Recognition of a zinc-ribbon protein by a nanobody

A surface that mixes positive charges with aromatic rings poses a double problem for a binder. Charged groups give up water when buried and need well-placed partners in return, while rings need close nonpolar cover. The target here, a zinc-ribbon domain containing protein from Betaproteobacteria, presented such a surface, much of it in loops. All structures and binding effects described here were computed, and none was measured.

Target sequence: MTISIDRSQWCRRSQRTTGHYDEDATEYEGIRCKCRLCTRSFVFTAEEQKNAYEVEKRFVWYLPKHCKECASHRESIEEPTKASRQEEGVSLNPVSC

Starting nanobody sequence: QVQLQESGGGLVQAGGSLRLSCAAAGRTSSIANMGWFRQAPGKEREFVGTMDFDRGRTYYADSVKGRFIISRDNAKNTVYLQMNSLKPEDTAVYYCAAESDWSTLPDGFDYWGQGTQVTVSS

In silico complex, binder last:
């Protein structure tokens, strides 16, 4: 089964880069990732890539940092607080679509 | 948390080179990626390039491929942007950014530096 790349569905700013893919790539392929919590390998599947980049509009070089099991526990883990430039009236906007 | 400080900006003539540095301090073990963005006056902040720390891979915007090189000094938690063959179109404030392990943002970058000005004169 192949999962085709539709670059026209990528976030607008993603369309200015190739991300993880060759310029002429036509299909997503699984990407092996390492979970930063449990350290086990997992695969960011072609279908998950299509959903992340074409539907959720994530930046095209985004990769998951945690396997599904560890990610499901994220809400119970204390997260570092970002440095707050917002207190100075400056927006720390990420690059968005 | 994480603090980022850029340095190395300045004025340079077209065709010249400049090297930016970004030093990370604080909980640097939680950083998964670091990258560079830039913003010219009146324009949106645009992606320049990033380094994925787990893979050691670099990725670039099309506009800078072949001219800009990101490298890392792991011992110092410092990322560099070597900018070669500079053009007036590269004039911008350059921002260092970091993606933490637990970022929930769509692009992932949840820590930002203050920016350093790069001006390329013709």
């Amino acid at each position: 089964m192949t999962i085709s790349i539709d670059r026209s569905q990528w976030c607008r700013r993603s369309q200015r880069t190739t991300g993880h893919y060759d310029e002429d790539a036509t299909e997503y392929e699984g990407i092996r990732c390492k979970c930063r919590l449990c350290t086990r390998s997992f695969v960011f599947t072609a279908e998950e890539q299509k959903n992340a980049y074409e539907v959720e509009k994530r930046f095209v070089w985004y990769l998951p940092k945690h396997c599904k099991e560890c990610a499901s526990h994220r809400e119970s883990i204390e997260e570092p607080t970002k440095a707050s430039r917002q207190e100075e009236g400056v927006s720390l906007n990420p690059v968005s679509c | 948390q994480v603090q980022l400080q850029e340095s190395g900006g300045g004025l340079v003539q077209a065709g010249g080179s400049l090297r930016l540095s970004c030093a990370a301090a604080g909980r640097t073990s939680s950083i998964a990626n670091m990258g560079w963005f830039r913003q010219a006056p009146g324009k949106e902040r645009e992606f320049v390039g990033t380094m994925d720390f787990d893979r050691g891979r670099t990725y670039y915007a099309d506009s800078v491929k072949g001219r800009f090189i990101i490298s890392r000094d792991n011992a110092k938690n410092t990322v560099y942007l070597q900018m070669n063959s500079l053009k007036p179109e590269d004039t911008a404030v350059y921002y260092c950014a970091a993606e933490s392990d637990w970022s929930t943002l769509p692009d992932g970058f949840d820590y930002w530096g203050q920016g350093t000005q790069v001006t390329v004169s013709s």

Residues are numbered sequentially along each chain, without an antibody numbering scheme. In the starting complex, the binder's Asp54 and Asp101 formed salt bridges with target Arg36, and its Glu99 paired with target Lys65. Binder Phe47 covered the target's Phe59 and Trp61, while binder Trp102 lay against target His66, Arg74 and Ile77. Each design made one swap in the template, meaning the best sequence so far, and was compared with it.

1. Tyr59Arg, in CDR2, was predicted to be a major setback. The tyrosine had rested against target His20, and with arginine the complex could no longer be modelled reliably. The swap traded a flat ring for a flexible cation, probably a poor substitute against a histidine on an already basic surface. The starting sequence remained the template.

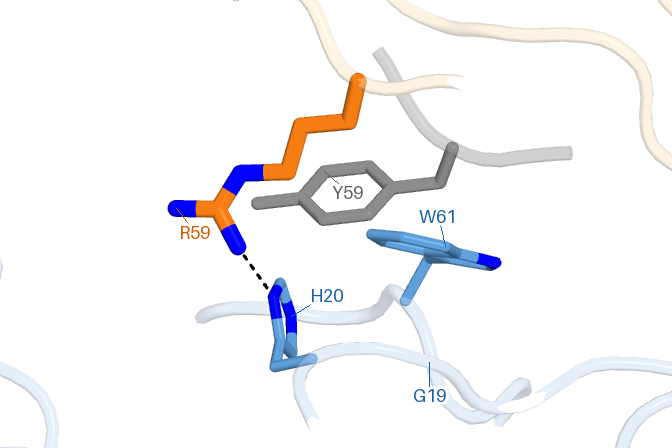
Tyr59Arg is shown near target Gly19, His20 and Trp61, with the old side chain in gray, the new one in orange and target residues in blue. In every panel, a dashed line is a polar contact in that particular model; the discussion ignores those that don't recur across predictions.

2. With Asp101Glu, in CDR3, the modelled association seemed to improve. Aspartate had touched and paired with target Arg36. Glutamate kept that salt bridge, also lay against target Lys65 and His66, and hydrogen-bonded to the histidine. The extra methylene apparently supplied useful reach, outweighing a lost backbone hydrogen bond between binder Leu105 and target Arg58. This design became the template.

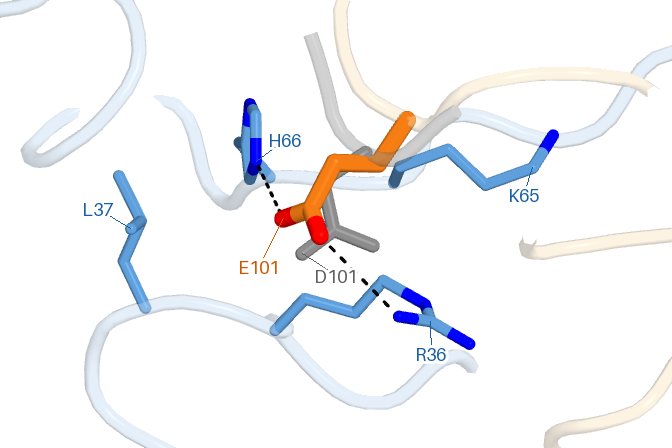
Asp101Glu is shown with target Arg36, Leu37, Lys65 and His66.

3. With Asn33Asp applied in CDR1, predicted binding was sharply reduced. Asparagine had only grazed target Lys65, and the aspartate variant had no dependable placement on the target. An acid near a lysine looks attractive, but this one may have crowded the binder's other carboxylates or removed a hydrogen-bond donor that the loop needed. Asn33 was kept.

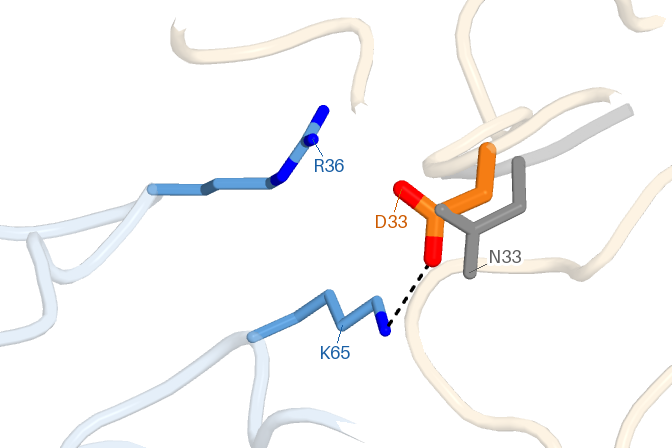
Asn33Asp is shown with target Arg36 and Lys65.

4. The likely effect of Asp52Arg, in CDR2, was much weaker computed binding. The aspartate had made only glancing contact with target Leu63, yet its replacement left the binding geometry uncertain. A long, positive side chain close to target Lys65 plausibly brought both repulsion and crowding. The template was unchanged.

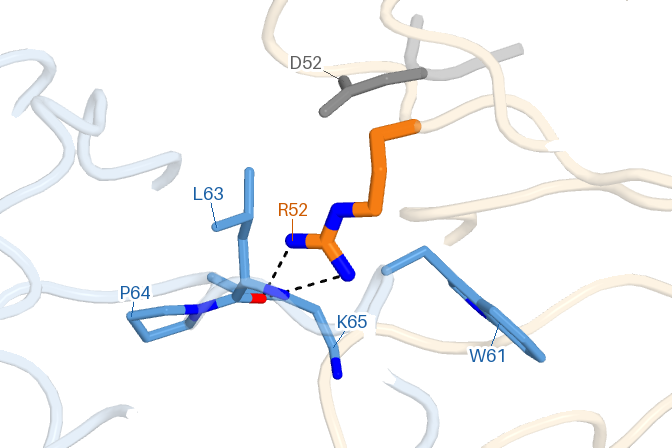
Asp52Arg is shown with target Trp61, Leu63, Pro64 and Lys65.

5. According to the model, Ala32Gln in CDR1 probably lowered affinity by a wide margin. The alanine had nestled against target Arg36 and Lys65, and no convincing complex emerged with glutamine. The space beside these residues was presumably too tight for a longer side chain, even one able to form hydrogen bonds. The swap was dropped.

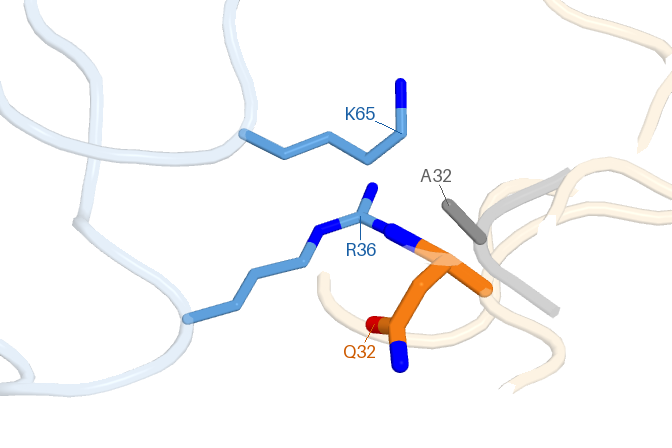
Ala32Gln is shown with target Arg36 and Lys65.

6. Phe109Asp, in CDR3, rendered the binder far less sticky toward the target in the prediction. In the template the ring merely brushed target Arg85, and the variant could not be positioned with any certainty. So small a contact hardly explains the loss. Phenylalanine at this position often helps support a nanobody's CDR3, a job for which aspartate would be ill suited. Phe109 stayed.

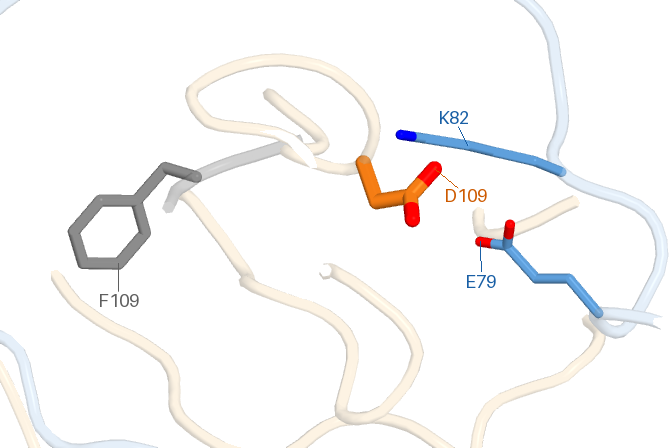
Phe109Asp is shown near target Glu79 and Lys82, with the variant laid onto the earlier design's pose.

7. For Phe53Asn, in CDR2, the predicted result was a setback. Phenylalanine had been at the edge of target Arg36, whereas asparagine made no lasting contact with the target. Elsewhere, binder Trp102 lost touch with target Leu37, and binder Trp112 with target Pro94. The effect was probably indirect, with a polar amide holding the loop less well than a nonpolar group. The swap was not adopted.

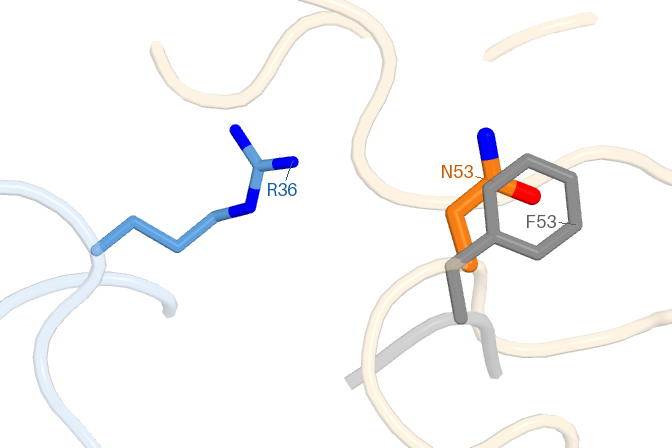
Phe53Asn is shown with target Arg36.

8. With Phe53Leu, the computed association seemed to improve. Leucine, too, stayed clear of the target, giving up the ring's faint contact with Arg36. However, binder Arg57 gained a hydrogen bond to the backbone of target Gly19, binder Tyr59 settled against that glycine, and binder Phe47 shifted from target Phe59 to Thr17. The salt bridge from binder Glu99 to target Lys65 was lost. A smaller but still nonpolar residue may have let CDR2 seat better. This design became the template.

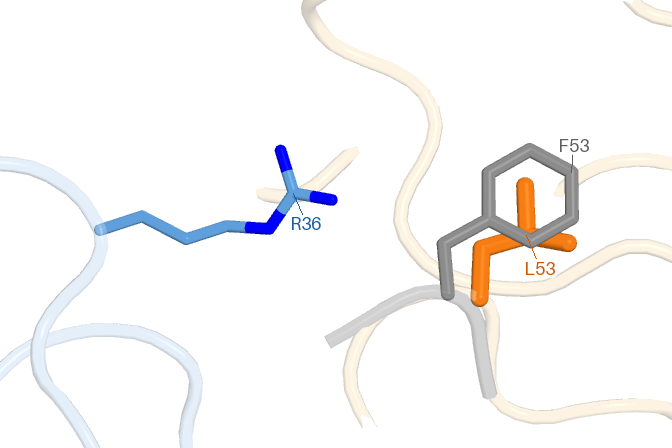
Phe53Leu is shown with target Arg36.

9. With Arg57Lys applied in CDR2, binding was expected to be reduced. Arginine's hydrogen bond to the backbone of target Gly19 disappeared, lysine found no regular partner, and binder Phe47 left target Thr17. Since the charge was conserved, the reach and hydrogen-bonding geometry of the guanidinium group were probably what mattered. Arg57 was retained.

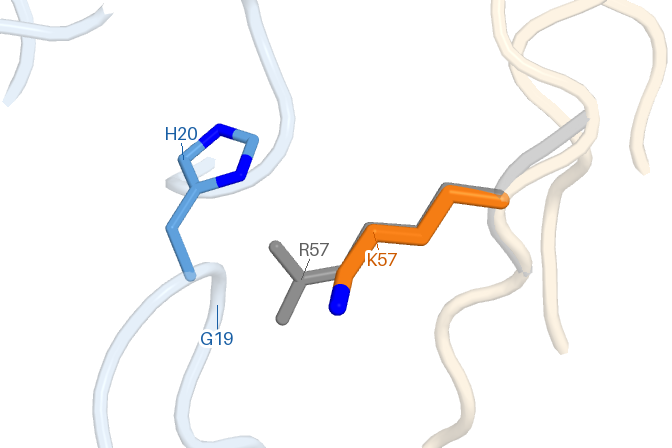
Arg57Lys is shown with target Gly19 and His20.

10. The predicted effect of Trp102Asp, in CDR3, was that binding became much weaker. The indole had spread across target Leu37, His66, Arg74 and Glu78. Aspartate offered only a salt bridge to Arg74, and the hydrogen bond from binder Arg57 to target Gly19 was also lost. An ion pair apparently could not repay the loss of so broad a contact surface. The template stood.

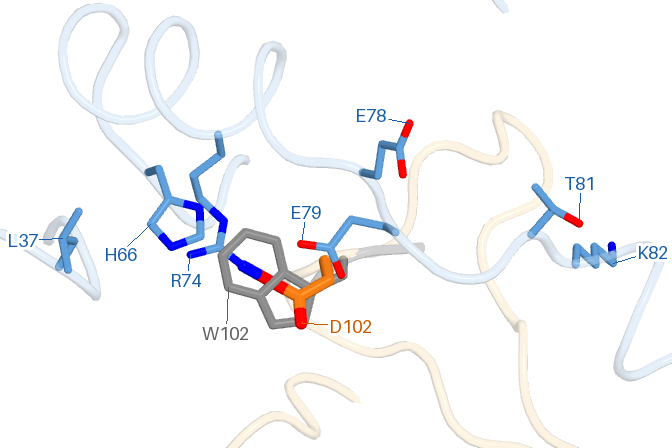
Trp102Asp is shown with target residues including Leu37, His66, Arg74 and Glu78.

11. In the model, Arg57Tyr probably lowered affinity greatly. Like lysine, tyrosine failed to take over the hydrogen bond to target Gly19. The binder also lost its Glu44 salt bridge to target Arg12, its Arg55 hydrogen bond to the backbone of target Arg32, and its Phe47 contact with target Thr17. Although binder Asp107 now paired with target Arg85, the rigid ring seemed to have disturbed the wider fit. Arginine was again kept.

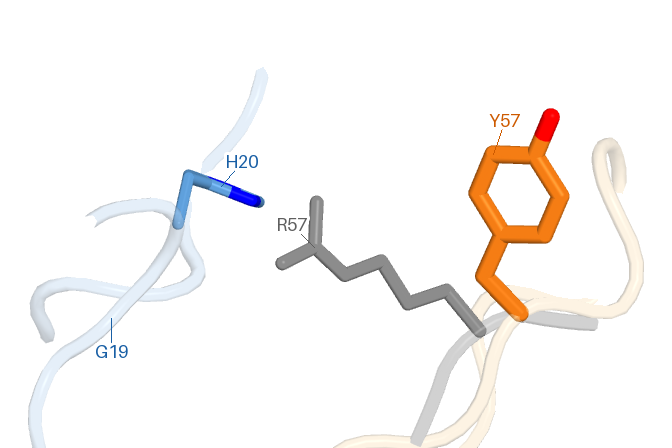
Arg57Tyr is shown with target Gly19 and His20.

12. Ala32Gly rendered the binder stickier toward the target, as computed. Alanine had leaned on target Lys65, whereas glycine hydrogen-bonded to it through the backbone. Binder Asp52 and Asp54 both gained salt bridges to that lysine, and binder Phe47 regained target Phe59, though binder Trp102 lost target Leu37. Taken with the glutamine result, this suggested that removing bulk let the lysine reach the binder's acids. This design became the template.

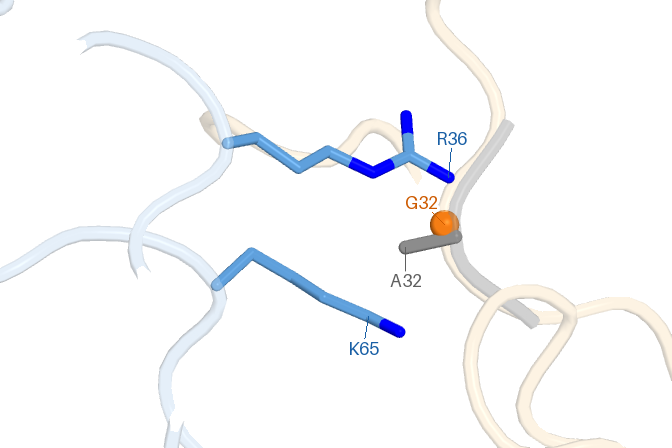
Ala32Gly is shown with target Arg36 and Lys65.

13. Ser103Asp, in CDR3, amounted to a large predicted setback. Serine had scarcely met target Arg58, and with aspartate the model gave no trustworthy arrangement of the two proteins. The contacts did not explain this, although a further charge so near binder Glu101 and Trp102 might have distorted the loop. Ser103 remained.

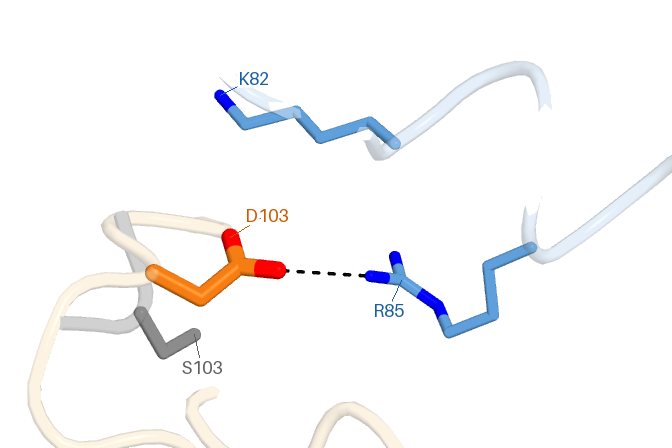
Ser103Asp is shown with target Lys82 and Arg85.

14. With Leu105Arg, in CDR3, the modelled association seemed to deteriorate. Leucine had lain against target Arg85, and the swap replaced this contact with two positive charges in close proximity. A nonpolar group can rest along an arginine without electrostatic cost, so repulsion was the likely cause. The leucine was kept.

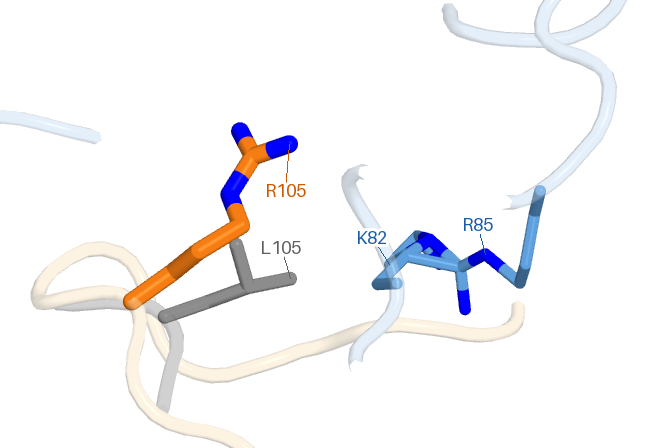
Leu105Arg is shown with target Lys82 and Arg85.

15. With Glu101Leu applied, computed binding was severely reduced. Glutamate had fitted among target Arg36, Lys65 and His66, pairing with the arginine and making side-chain and backbone hydrogen bonds with the histidine. The leucine variant yielded no credible complex. Its similar bulk without a carboxylate presumably left these polar groups unsatisfied. Glu101 was retained.

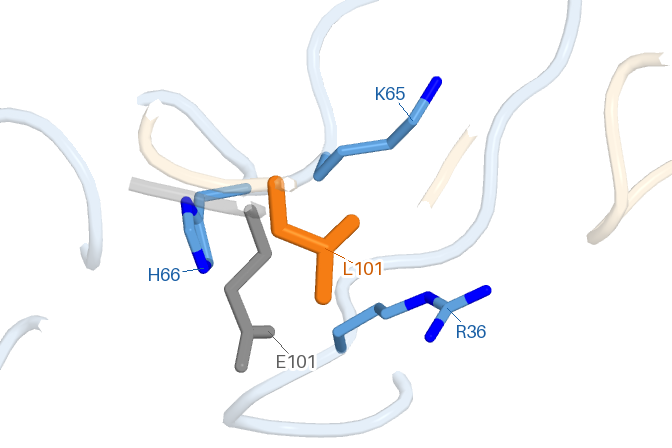
Glu101Leu is shown with target Arg36, Lys65 and His66.

16. The expected effect of Trp102Ala was far weaker binding. In this template the tryptophan covered target His66, Arg74, Ile77 and Glu78 and hydrogen-bonded to the glutamate. With only a methyl group left, the binder had no well-defined position on the target. Because neutral alanine and charged aspartate both fared badly, the missing indole was the probable common cause. The template was unchanged.

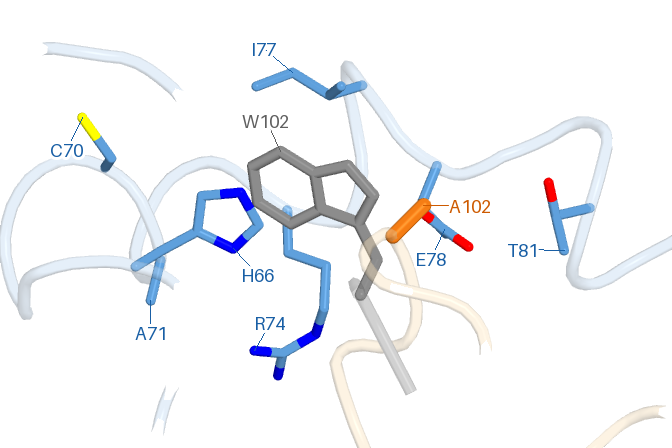
Trp102Ala is shown with target residues including His66, Arg74, Ile77 and Glu78, with the variant laid onto the earlier design's pose.

The best design overall was design 12, which carried Ala32Gly+Phe53Leu+Asp101Glu. It was predicted to bind far better than the starting nanobody, and its interface was modelled with confidence.

Final sequence: QVQLQESGGGLVQAGGSLRLSCAAAGRTSSIGNMGWFRQAPGKEREFVGTMDLDRGRTYYADSVKGRFIISRDNAKNTVYLQMNSLKPEDTAVYYCAAESEWSTLPDGFDYWGQGTQVTVSS

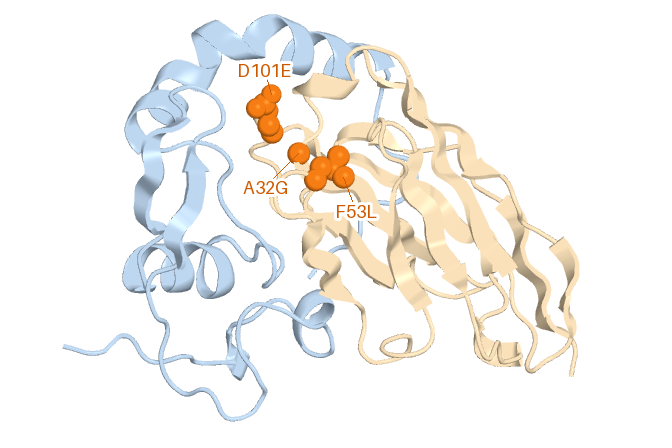
The whole final complex is shown with the target in pale blue, the binder in pale orange and the changed side chains of Ala32Gly+Phe53Leu+Asp101Glu as orange spheres.

For this target, the predictions favored precisely placed acids around its Arg36, Lys65 and His66: glutamate at binder position 101 and aspartates at 52 and 54, with glycine at 32 leaving room. They also favored broad aromatic cover, from binder Trp102 over target His66 and the helix bearing Arg74, and from binder Tyr59 over target Gly19, His20 and Trp61. Binder Phe47 covered target Phe59 and Trp61, though it was never varied. Leucine was preferred at binder positions 53 and 105, and arginine at 57, even though its bond to target Gly19 was not among the final contacts.

The predictions argued against bulk at binder position 32, a polar amide at 53, new positive charges at 52, 59 or 105, and removal of the acid at 101 or the indole at 102. They also disfavored aspartate at 33, 102, 103 and 109. Basic as the site was, added negative charge did not help in the models, and the gains came from small adjustments that appeared to bring existing groups to their partners.